User: The target is a YHS domain-containing (seleno)protein from an unclassified Mesorhizobium, or possibly one domain of it.

Target sequence: MLAAPGLARATDLINQSSDGIAIRGYDTVAYFTDAKAVKGSEEFSYTWLGATWHFASAKHRDLFASDPVKYAPQYGGYCSDAMVDGFTANANPEAWRIVEGKLYLNTSQAALLEWELNTAEEIERADFQWGVIKANLTH

Starting binder, a 73-residue minibinder: DDDDERKKAIIRFIEGFLIPKIGRSIAKLRGYIAAYAASGGKVAYLKKRIKQYSRVIELYLEDLVENLEKLLQ

Predicted complex (target, then binder):
């Protein structure tokens, strides 16, 4: 079978490394507070949805812990542009955008630039595809 | 083995993501070129879209070449 038996299991609901680190260890709160991609530290961590999340400060970890849904990227942190086609691709933490208070990651600058040209359409389609993927992860 | 799995992952990304995105971006560019020509070259929005999709295609092709090089290692 060349296709995976569905998508990532519950432990892979979040785009994470083999050792369980979400989003290559980047601090997802920093996108909201500092408008930039910031690598976190294992010193400030929080476990959520089967992944270990790293932050640049205790303050950012505590903000995430208080409302993970607010600060986590959409689509488990998989590439938003690829999600339009239901394809889970690893994100590049440097290729990011916040739209209407929600964090979106992409696999490359090319994907981000293309995604930005059709943002509303891309989000609508990706939201649908992600819903299908999440349903498959629970079976 | 690990090398086999690495190559399979690269192939999946090229075939499942990069090639389709390049194709759709080229189709978008063709549509904007046609519309721009029909306007007599007078719609700034269409000129902007042509430049934007040209850049997107350029970057996707760079990504494709990079992944092909990794595949052939």
């Amino acid at each position: 079978m060349l296709a995976a038996p569905g998508l990532a299991r519950a432990t892979d609901l979040i785009n994470q490394s083999s050792d369980g680190i979400a989003i290559r260890g980047y601090d997802t709160v920093a996108y909201f507070t500092d408008a930039k991609a910031v690598k976190g530290s294992e010193e400030f961590s929080y476990t959520w949805l089967g992944a270990t999340w790293h932050f640049a400060s205790a303050k950012h970890r505590d903000l995430f812990a208080s409302d993970p849904v607010k600060y986590a990227p959409q689509y488990g942190g998989y590439c938003s542009d690829a999600m339009v086609d239901g394809f889970t691709a690893n994100a590049n933490p440097e290729a990011w955008r916040i739209v209407e208070g929600k964090l979106y990651l992409n696999t490359s600058q090319a994907a981000l630039l293309e995604w930005e040209l059709n943002t509303a359409e891309e989000i609508e389609r990706a939201d649908f595809q992600w819903g299908v993927i999440k349903a498959n992860l629970t079976h | 083995d690990d090398d086999d799995e690495r190559k399979k992952a690269i192939i999946r990304f090229i075939e499942g993501f990069l090639i389709p995105k390049i194709g759709r971006s080229i189709a978008k560019l063709r549509g904007y070129i046609a519309a721009y020509a029909a306007s007599g070259g007078k719609v700034a929005y269409l000129k902007k879209r042509i430049k934007q999709y040209s850049r997107v295609i350029e970057l996707y092709l760079e990504d494709l070449v990079e992944n092909l090089e990794k595949l052939l290692q």

Where does the binder sit?

Model: Two of its helices lie against the target. Helix 1 faces the stretch from Asp81 to Ala89, along with Thr107, while helix 2 runs along Ser108 to Asn118. The site mixes acidic side chains, such as Asp81, Asp85 and Glu114, with nonpolar ones, such as Phe87, Leu113 and Leu117. All structures and binding effects here are computed, not measured. Each variant is compared with the reference, meaning the best design so far, beginning with the starting binder.

User: The binder's Arg24, in helix 1, forms a salt bridge with the target's Asp85. Tell me plainly whether Arg24→Leu helps or harms binding.

Model: It harms predicted binding. Leu24 finds no lasting partner, and the binder's Lys21 stops packing against Asp81. An uncharged side chain cannot pair with a carboxylate, which probably accounts for the loss.

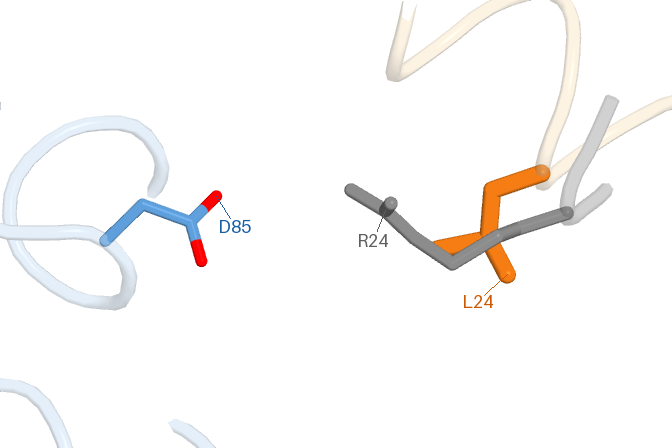
Arg24→Leu beside the target's Asp85, with the old side chain in gray, the new one in orange and target residues in blue. Each close-up shows one of several predicted models, with close polar atoms joined by dashes; some don't hold up in repeat predictions, and the text doesn't count them.

User: Phe13, also in helix 1, rests against the target's Ala89 and Thr107. Is Phe13→Met bad news for binding?

Model: Neither good nor bad, by prediction. Met13 keeps Ala89 and trades Thr107 for Phe87. One nonpolar contact seems to make up for another, and the reference stays unchanged.

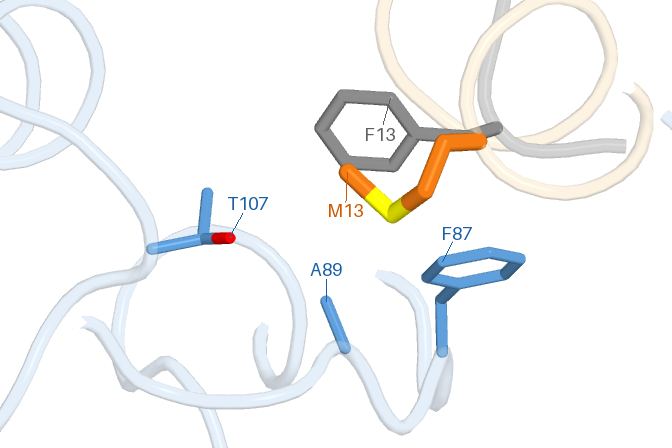
Phe13→Met with the target's Phe87, Ala89 and Thr107.

User: In helix 2, Asp63 hydrogen-bonds to the target's Ser108. Could Asp63→His give the binder a tighter hold?

Model: No, the predicted hold is far looser. The variant has no reliable placement on the target, so its contacts cannot be described. A small carboxylate is a good acceptor for a serine hydroxyl, and the bulkier histidine ring may not fit the same role.

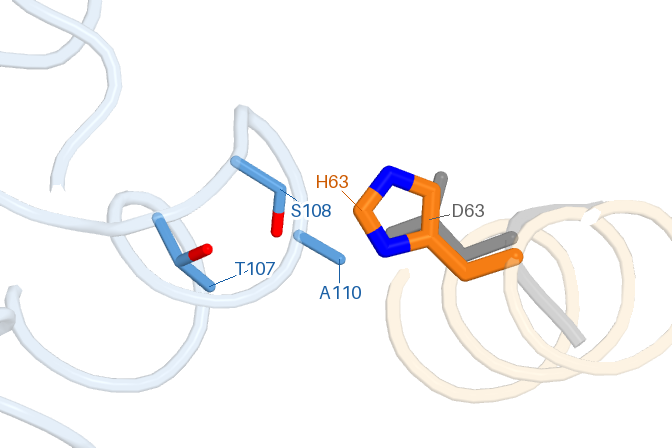
Asp63→His with the target's Thr107, Ser108 and Ala110.

User: Lys21, in helix 1, lies against the target's Asp81 and forms salt bridges with it and Glu114. Might the Lys21→Gln variant bind more poorly?

Model: Yes, poorer binding is expected. Gln21 hydrogen-bonds to Asp81, but both salt bridges go, as does the one between the binder's Arg24 and Asp85. This acidic cluster appears to need a positive charge, for which a neutral amide is a weak substitute.

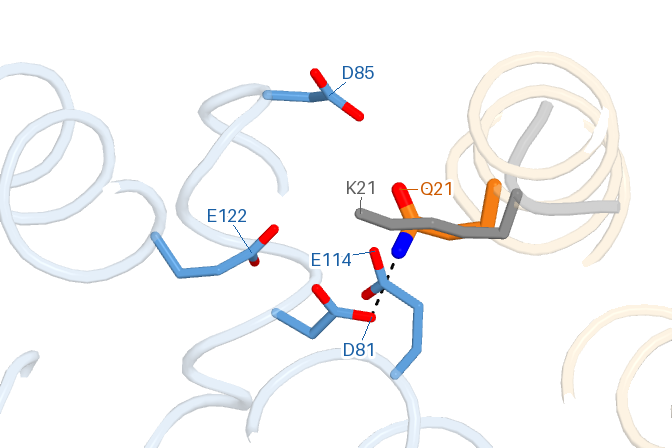
Lys21→Gln with the target's Asp81, Asp85, Glu114 and Glu122.

User: Arg12, in helix 1, leans on the target's Phe87. Does Arg12→Lys help or harm?

Model: It harms binding in the prediction. Lys12 still lies against Phe87, so the contacts do not explain the drop. Arginine's flat guanidinium group can stack on an aromatic ring, and lysine may lose that advantage despite keeping the charge.

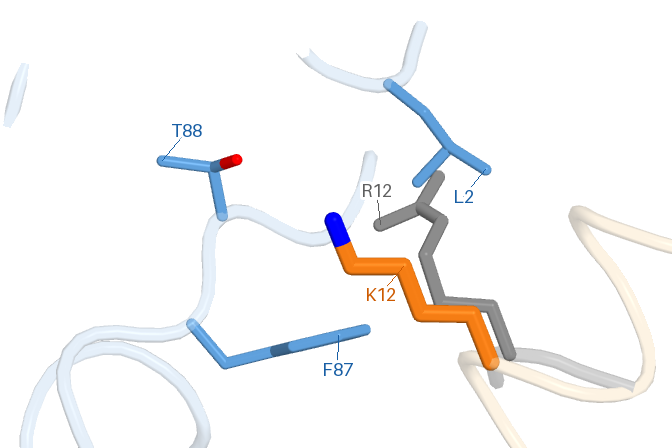
Arg12→Lys with the target's Leu2, Phe87 and Thr88.

User: Staying with that arginine and its contact with Phe87, is Arg12→Ile bad news?

Model: Yes, bad news for predicted binding. Ile12 also touches Phe87, so again the contacts leave the result unexplained. Together with the lysine variant, this suggests that neither positive charge nor nonpolar bulk alone replaces arginine.

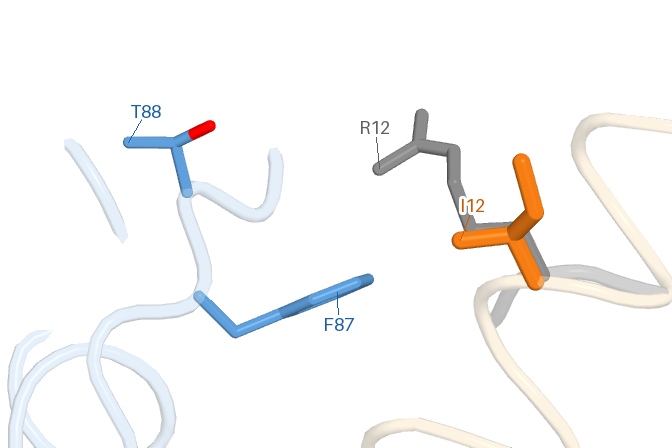
Arg12→Ile with the target's Phe87 and Thr88.

User: Tyr53, in helix 2, sits against the target's Leu117 and hydrogen-bonds to Asn118. Could Tyr53→Ala tighten the hold?

Model: No, a much looser hold is predicted, and the binder's position becomes uncertain. Alanine removes both the ring that covers Leu117 and the hydroxyl available for hydrogen bonding. Tyr53 looks like an anchor, though this variant cannot separate its two roles.

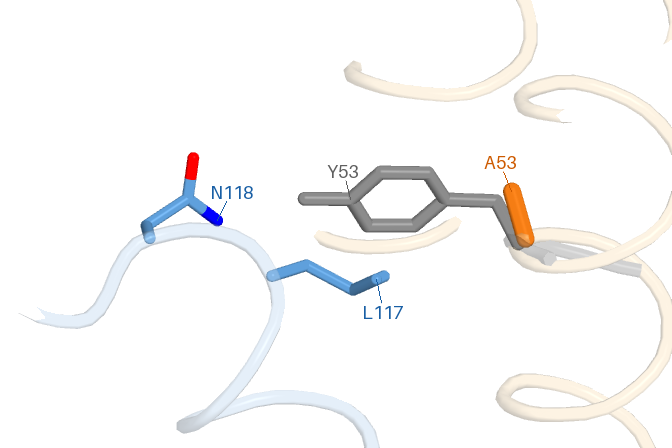
Tyr53→Ala, laid onto the earlier design's pose, with the target's Leu117 and Asn118.

User: Back to Phe13, against Ala89 and Thr107. Might the Phe13→Gln variant bind more poorly?

Model: Yes, it is expected to. Gln13 hydrogen-bonds to Thr107, and the binder's Arg49 gains a hydrogen bond to Asn118, but the packing at position 13 is lost. Since methionine is tolerated, the position probably wants nonpolar surface rather than a ring as such.

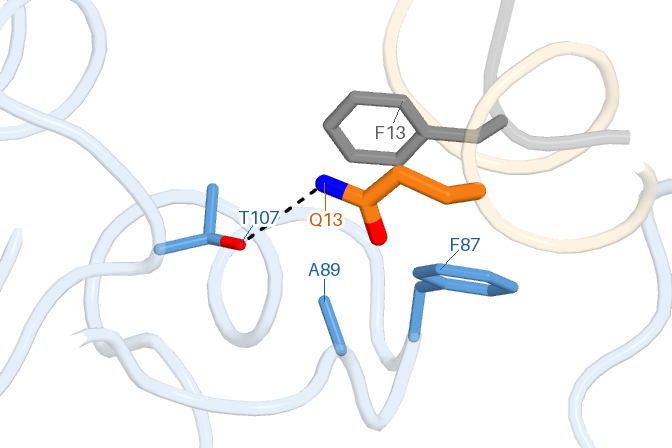
Phe13→Gln with the target's Phe87, Ala89 and Thr107.

User: Arg49, in helix 2, lies along the target's Leu117 and hydrogen-bonds to its backbone. Tell me plainly whether Arg49→Lys helps or harms.

Model: It harms modelled binding. Lys49 only grazes Leu117, and the backbone hydrogen bond disappears. The charge is unchanged, so arginine's reach and broad hydrogen-bonding tip are the likelier assets.

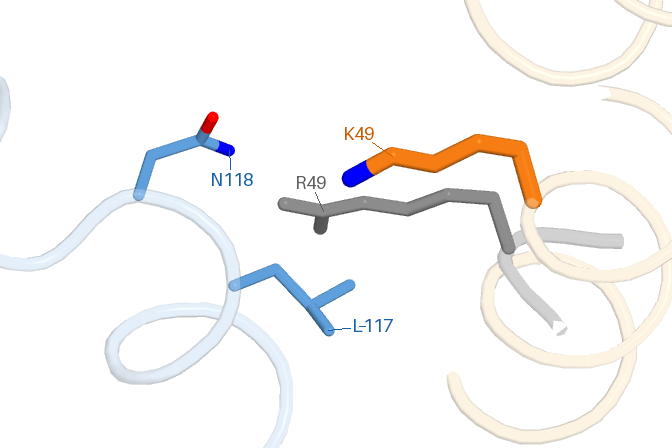
Arg49→Lys with the target's Leu117 and Asn118.

User: Gly16, in helix 1, makes only glancing contact with the target's Phe87. Is Gly16→Glu bad news?

Model: Yes, the prediction is unfavorable. Glu16 merely brushes the target's Leu7 and Phe87, while the binder's Arg12 loses its packing on Phe87 and Phe13 its packing on Ala89. Glycine may leave room for helix 1 to approach closely, and a charged side chain is a poor filler for that largely nonpolar space.

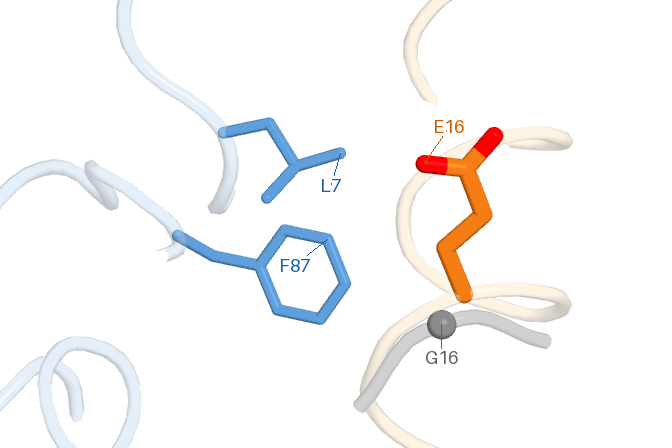
Gly16→Glu with the target's Leu7 and Phe87.

User: Returning to Arg49, which holds Leu117 by packing and a backbone hydrogen bond, could Arg49→Glu give a tighter hold?

Model: No, the computed hold is looser. Glu49 keeps no consistent contact with the target. It is shorter and cannot donate a hydrogen bond to a backbone carbonyl. Lysine also falls short, so the loss probably involves more than charge reversal.

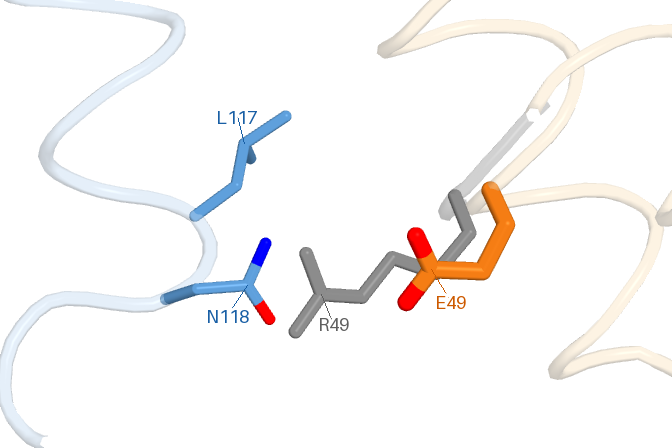
Arg49→Glu with the target's Leu117 and Asn118.

User: Lys21 touches Asp81 and pairs with both Asp81 and Glu114. Might the Lys21→Arg variant bind more poorly?

Model: No, it is predicted to bind better. Arg21 keeps both salt bridges and adds another with Asp85. It also hydrogen-bonds to the backbone of Asp81 and lies against both Asp81 and Glu114. The guanidinium group spreads its charge and donors widely, which likely lets it serve the whole acidic cluster. This variant becomes the reference.

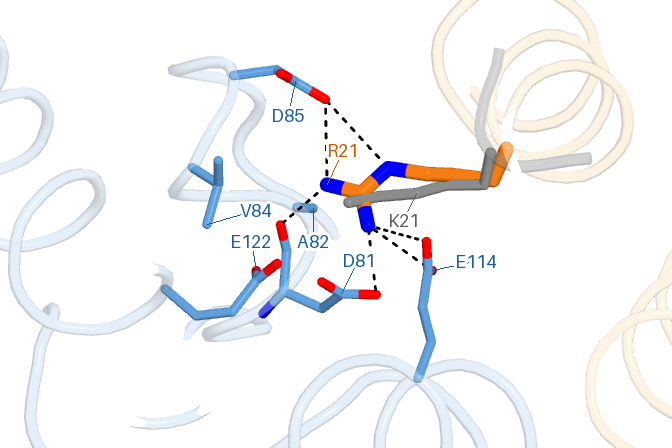
Lys21→Arg with the target's Asp81, Ala82, Val84, Asp85, Glu114 and Glu122.

User: In this reference, Phe17 of helix 1 nestles among the target's Ala82, Phe87, Thr107 and Ala111. Does Phe17→Leu help or harm?

Model: It harms predicted binding severely, and no dependable bound arrangement emerges. Leucine is nonpolar too, but smaller and branched. It probably cannot span the pocket as the flat ring does.

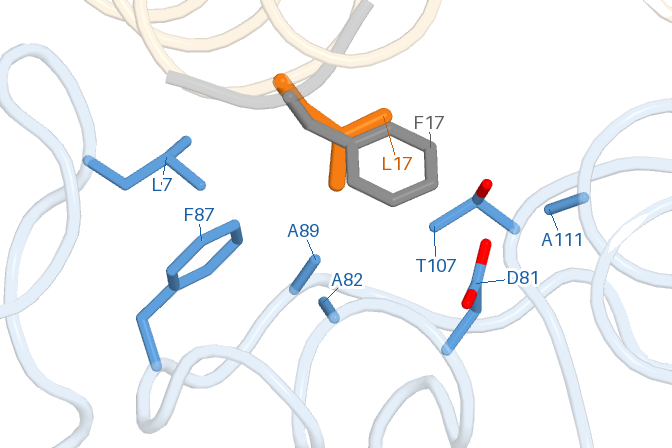
Phe17→Leu with the target's Leu7, Asp81, Ala82, Phe87, Ala89, Thr107 and Ala111.

User: Phe13 still rests on Ala89 and Thr107. With Arg21 in place, is Phe13→Met bad news?

Model: No, it is good news in the prediction. Met13 lies against Phe87 and Ala89, just as it does in the Lys21 background, so its contacts do not explain the different result. Arg21 may seat the helix in a way that suits the flexible methionine, but that is conjecture. The design with Met13 and Arg21 becomes the reference.

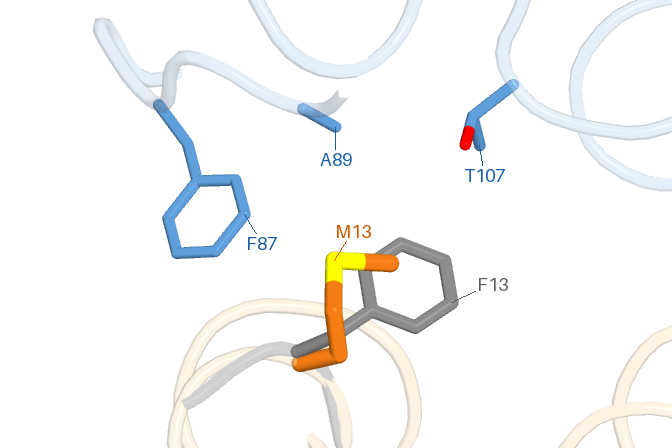
Phe13→Met with the target's Phe87, Ala89 and Thr107.

User: Tyr60, in helix 2, now hydrogen-bonds to the target's Asp81 and Glu114 and covers Ala110, Ala111 and Glu114. Could Tyr60→Phe give a tighter hold?

Model: No, the predicted hold stays similar. Phe60 loses the hydrogen bonds but covers the same residues, and the binder's Phe17 picks up Ala111. The hydroxyl seems to add little overall, perhaps because those carboxylates have other partners in Arg21 and water. The reference keeps Tyr60.

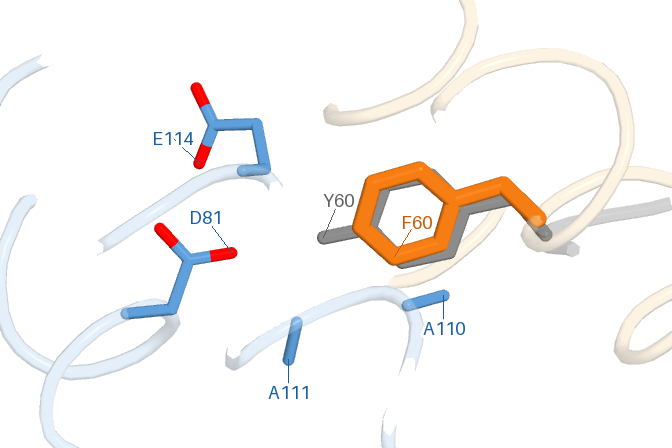
Tyr60→Phe with the target's Asp81, Ala110, Ala111 and Glu114.

User: With Met13 and Arg21 both present, Phe17 contacts Ala82, Phe87 and Thr107. Might the Phe17→Leu variant bind more poorly here?

Model: Yes, far poorer binding is expected, again without a trustworthy placement. The same result in both backgrounds strengthens the inference that this pocket needs the size or shape of the aromatic ring.

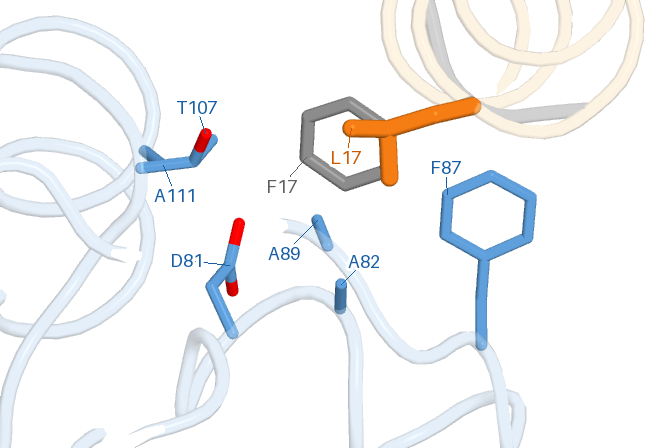
Phe17→Leu, laid onto the earlier design's pose, with the target's Asp81, Ala82, Phe87, Ala89, Thr107 and Ala111.

User: Tyr60 has its hydrogen bonds to Asp81 and Glu114 and its packing on Ala110, Ala111 and Glu114. Tell me plainly whether Tyr60→Leu helps or harms.

Model: It harms computed binding. Leu60 still meets Ala110 and Glu114 but loses Ala111 and the hydrogen bonds. Other binder contacts shift: Met13 trades Phe87 for Thr107, Phe17 gains Asp81 and Ala111, and Arg55 leaves the target's Leu113. Phenylalanine lacks the hydroxyl too and is tolerated, so the missing ring is the likelier cause.

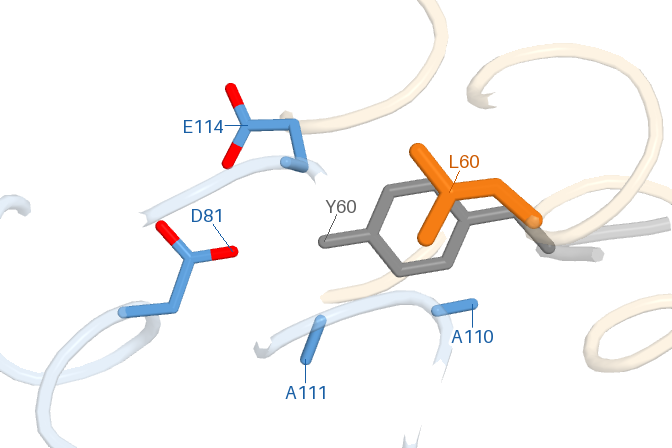
Tyr60→Leu with the target's Asp81, Ala110, Ala111 and Glu114.

User: Which design is best overall?

Model: The one carrying Lys21→Arg and Phe13→Met. It is predicted to bind far better than the starting binder, and its modelled interface is confident.

Final sequence: DDDDERKKAIIRMIEGFLIPRIGRSIAKLRGYIAAYAASGGKVAYLKKRIKQYSRVIELYLEDLVENLEKLLQ

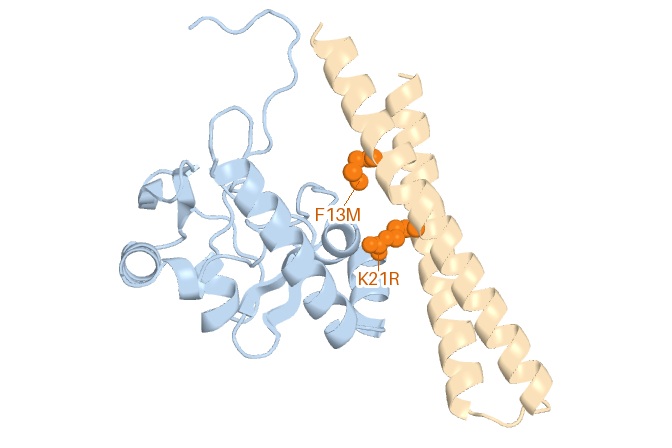
The whole final complex, with the target in pale blue, the binder in pale orange and the side chains that differ from the start as orange spheres.

User: What does this target want from a binder?

Model: The predictions point most strongly to the binder's Phe17, Tyr53 and Asp63, where the substitutions tried leave no reliable complex. They favor an aromatic ring at 17 for the pocket beside the target's Phe87, tyrosine at 53 for Leu117 and Asn118, and aspartate at 63 for Ser108.

On helix 1, they favor positive charge facing Asp81, Asp85 and Glu114, with arginine at both 21 and 24. Position 13 suits a nonpolar side chain, preferably methionine once Arg21 is present. Arginine is also preferred at 12, where in the final design it lies on Phe87 and hydrogen-bonds to Thr88. On helix 2, they favor arginine at 49, reaching the backbone of Leu117, and a ring at 60, either tyrosine or phenylalanine.

They argue against neutral residues facing the acidic cluster, leucine in place of the rings at 17 and 60, lysine as a stand-in for arginine at 12 or 49, glutamine at 13, and glutamate at 49 or in the space left by Gly16.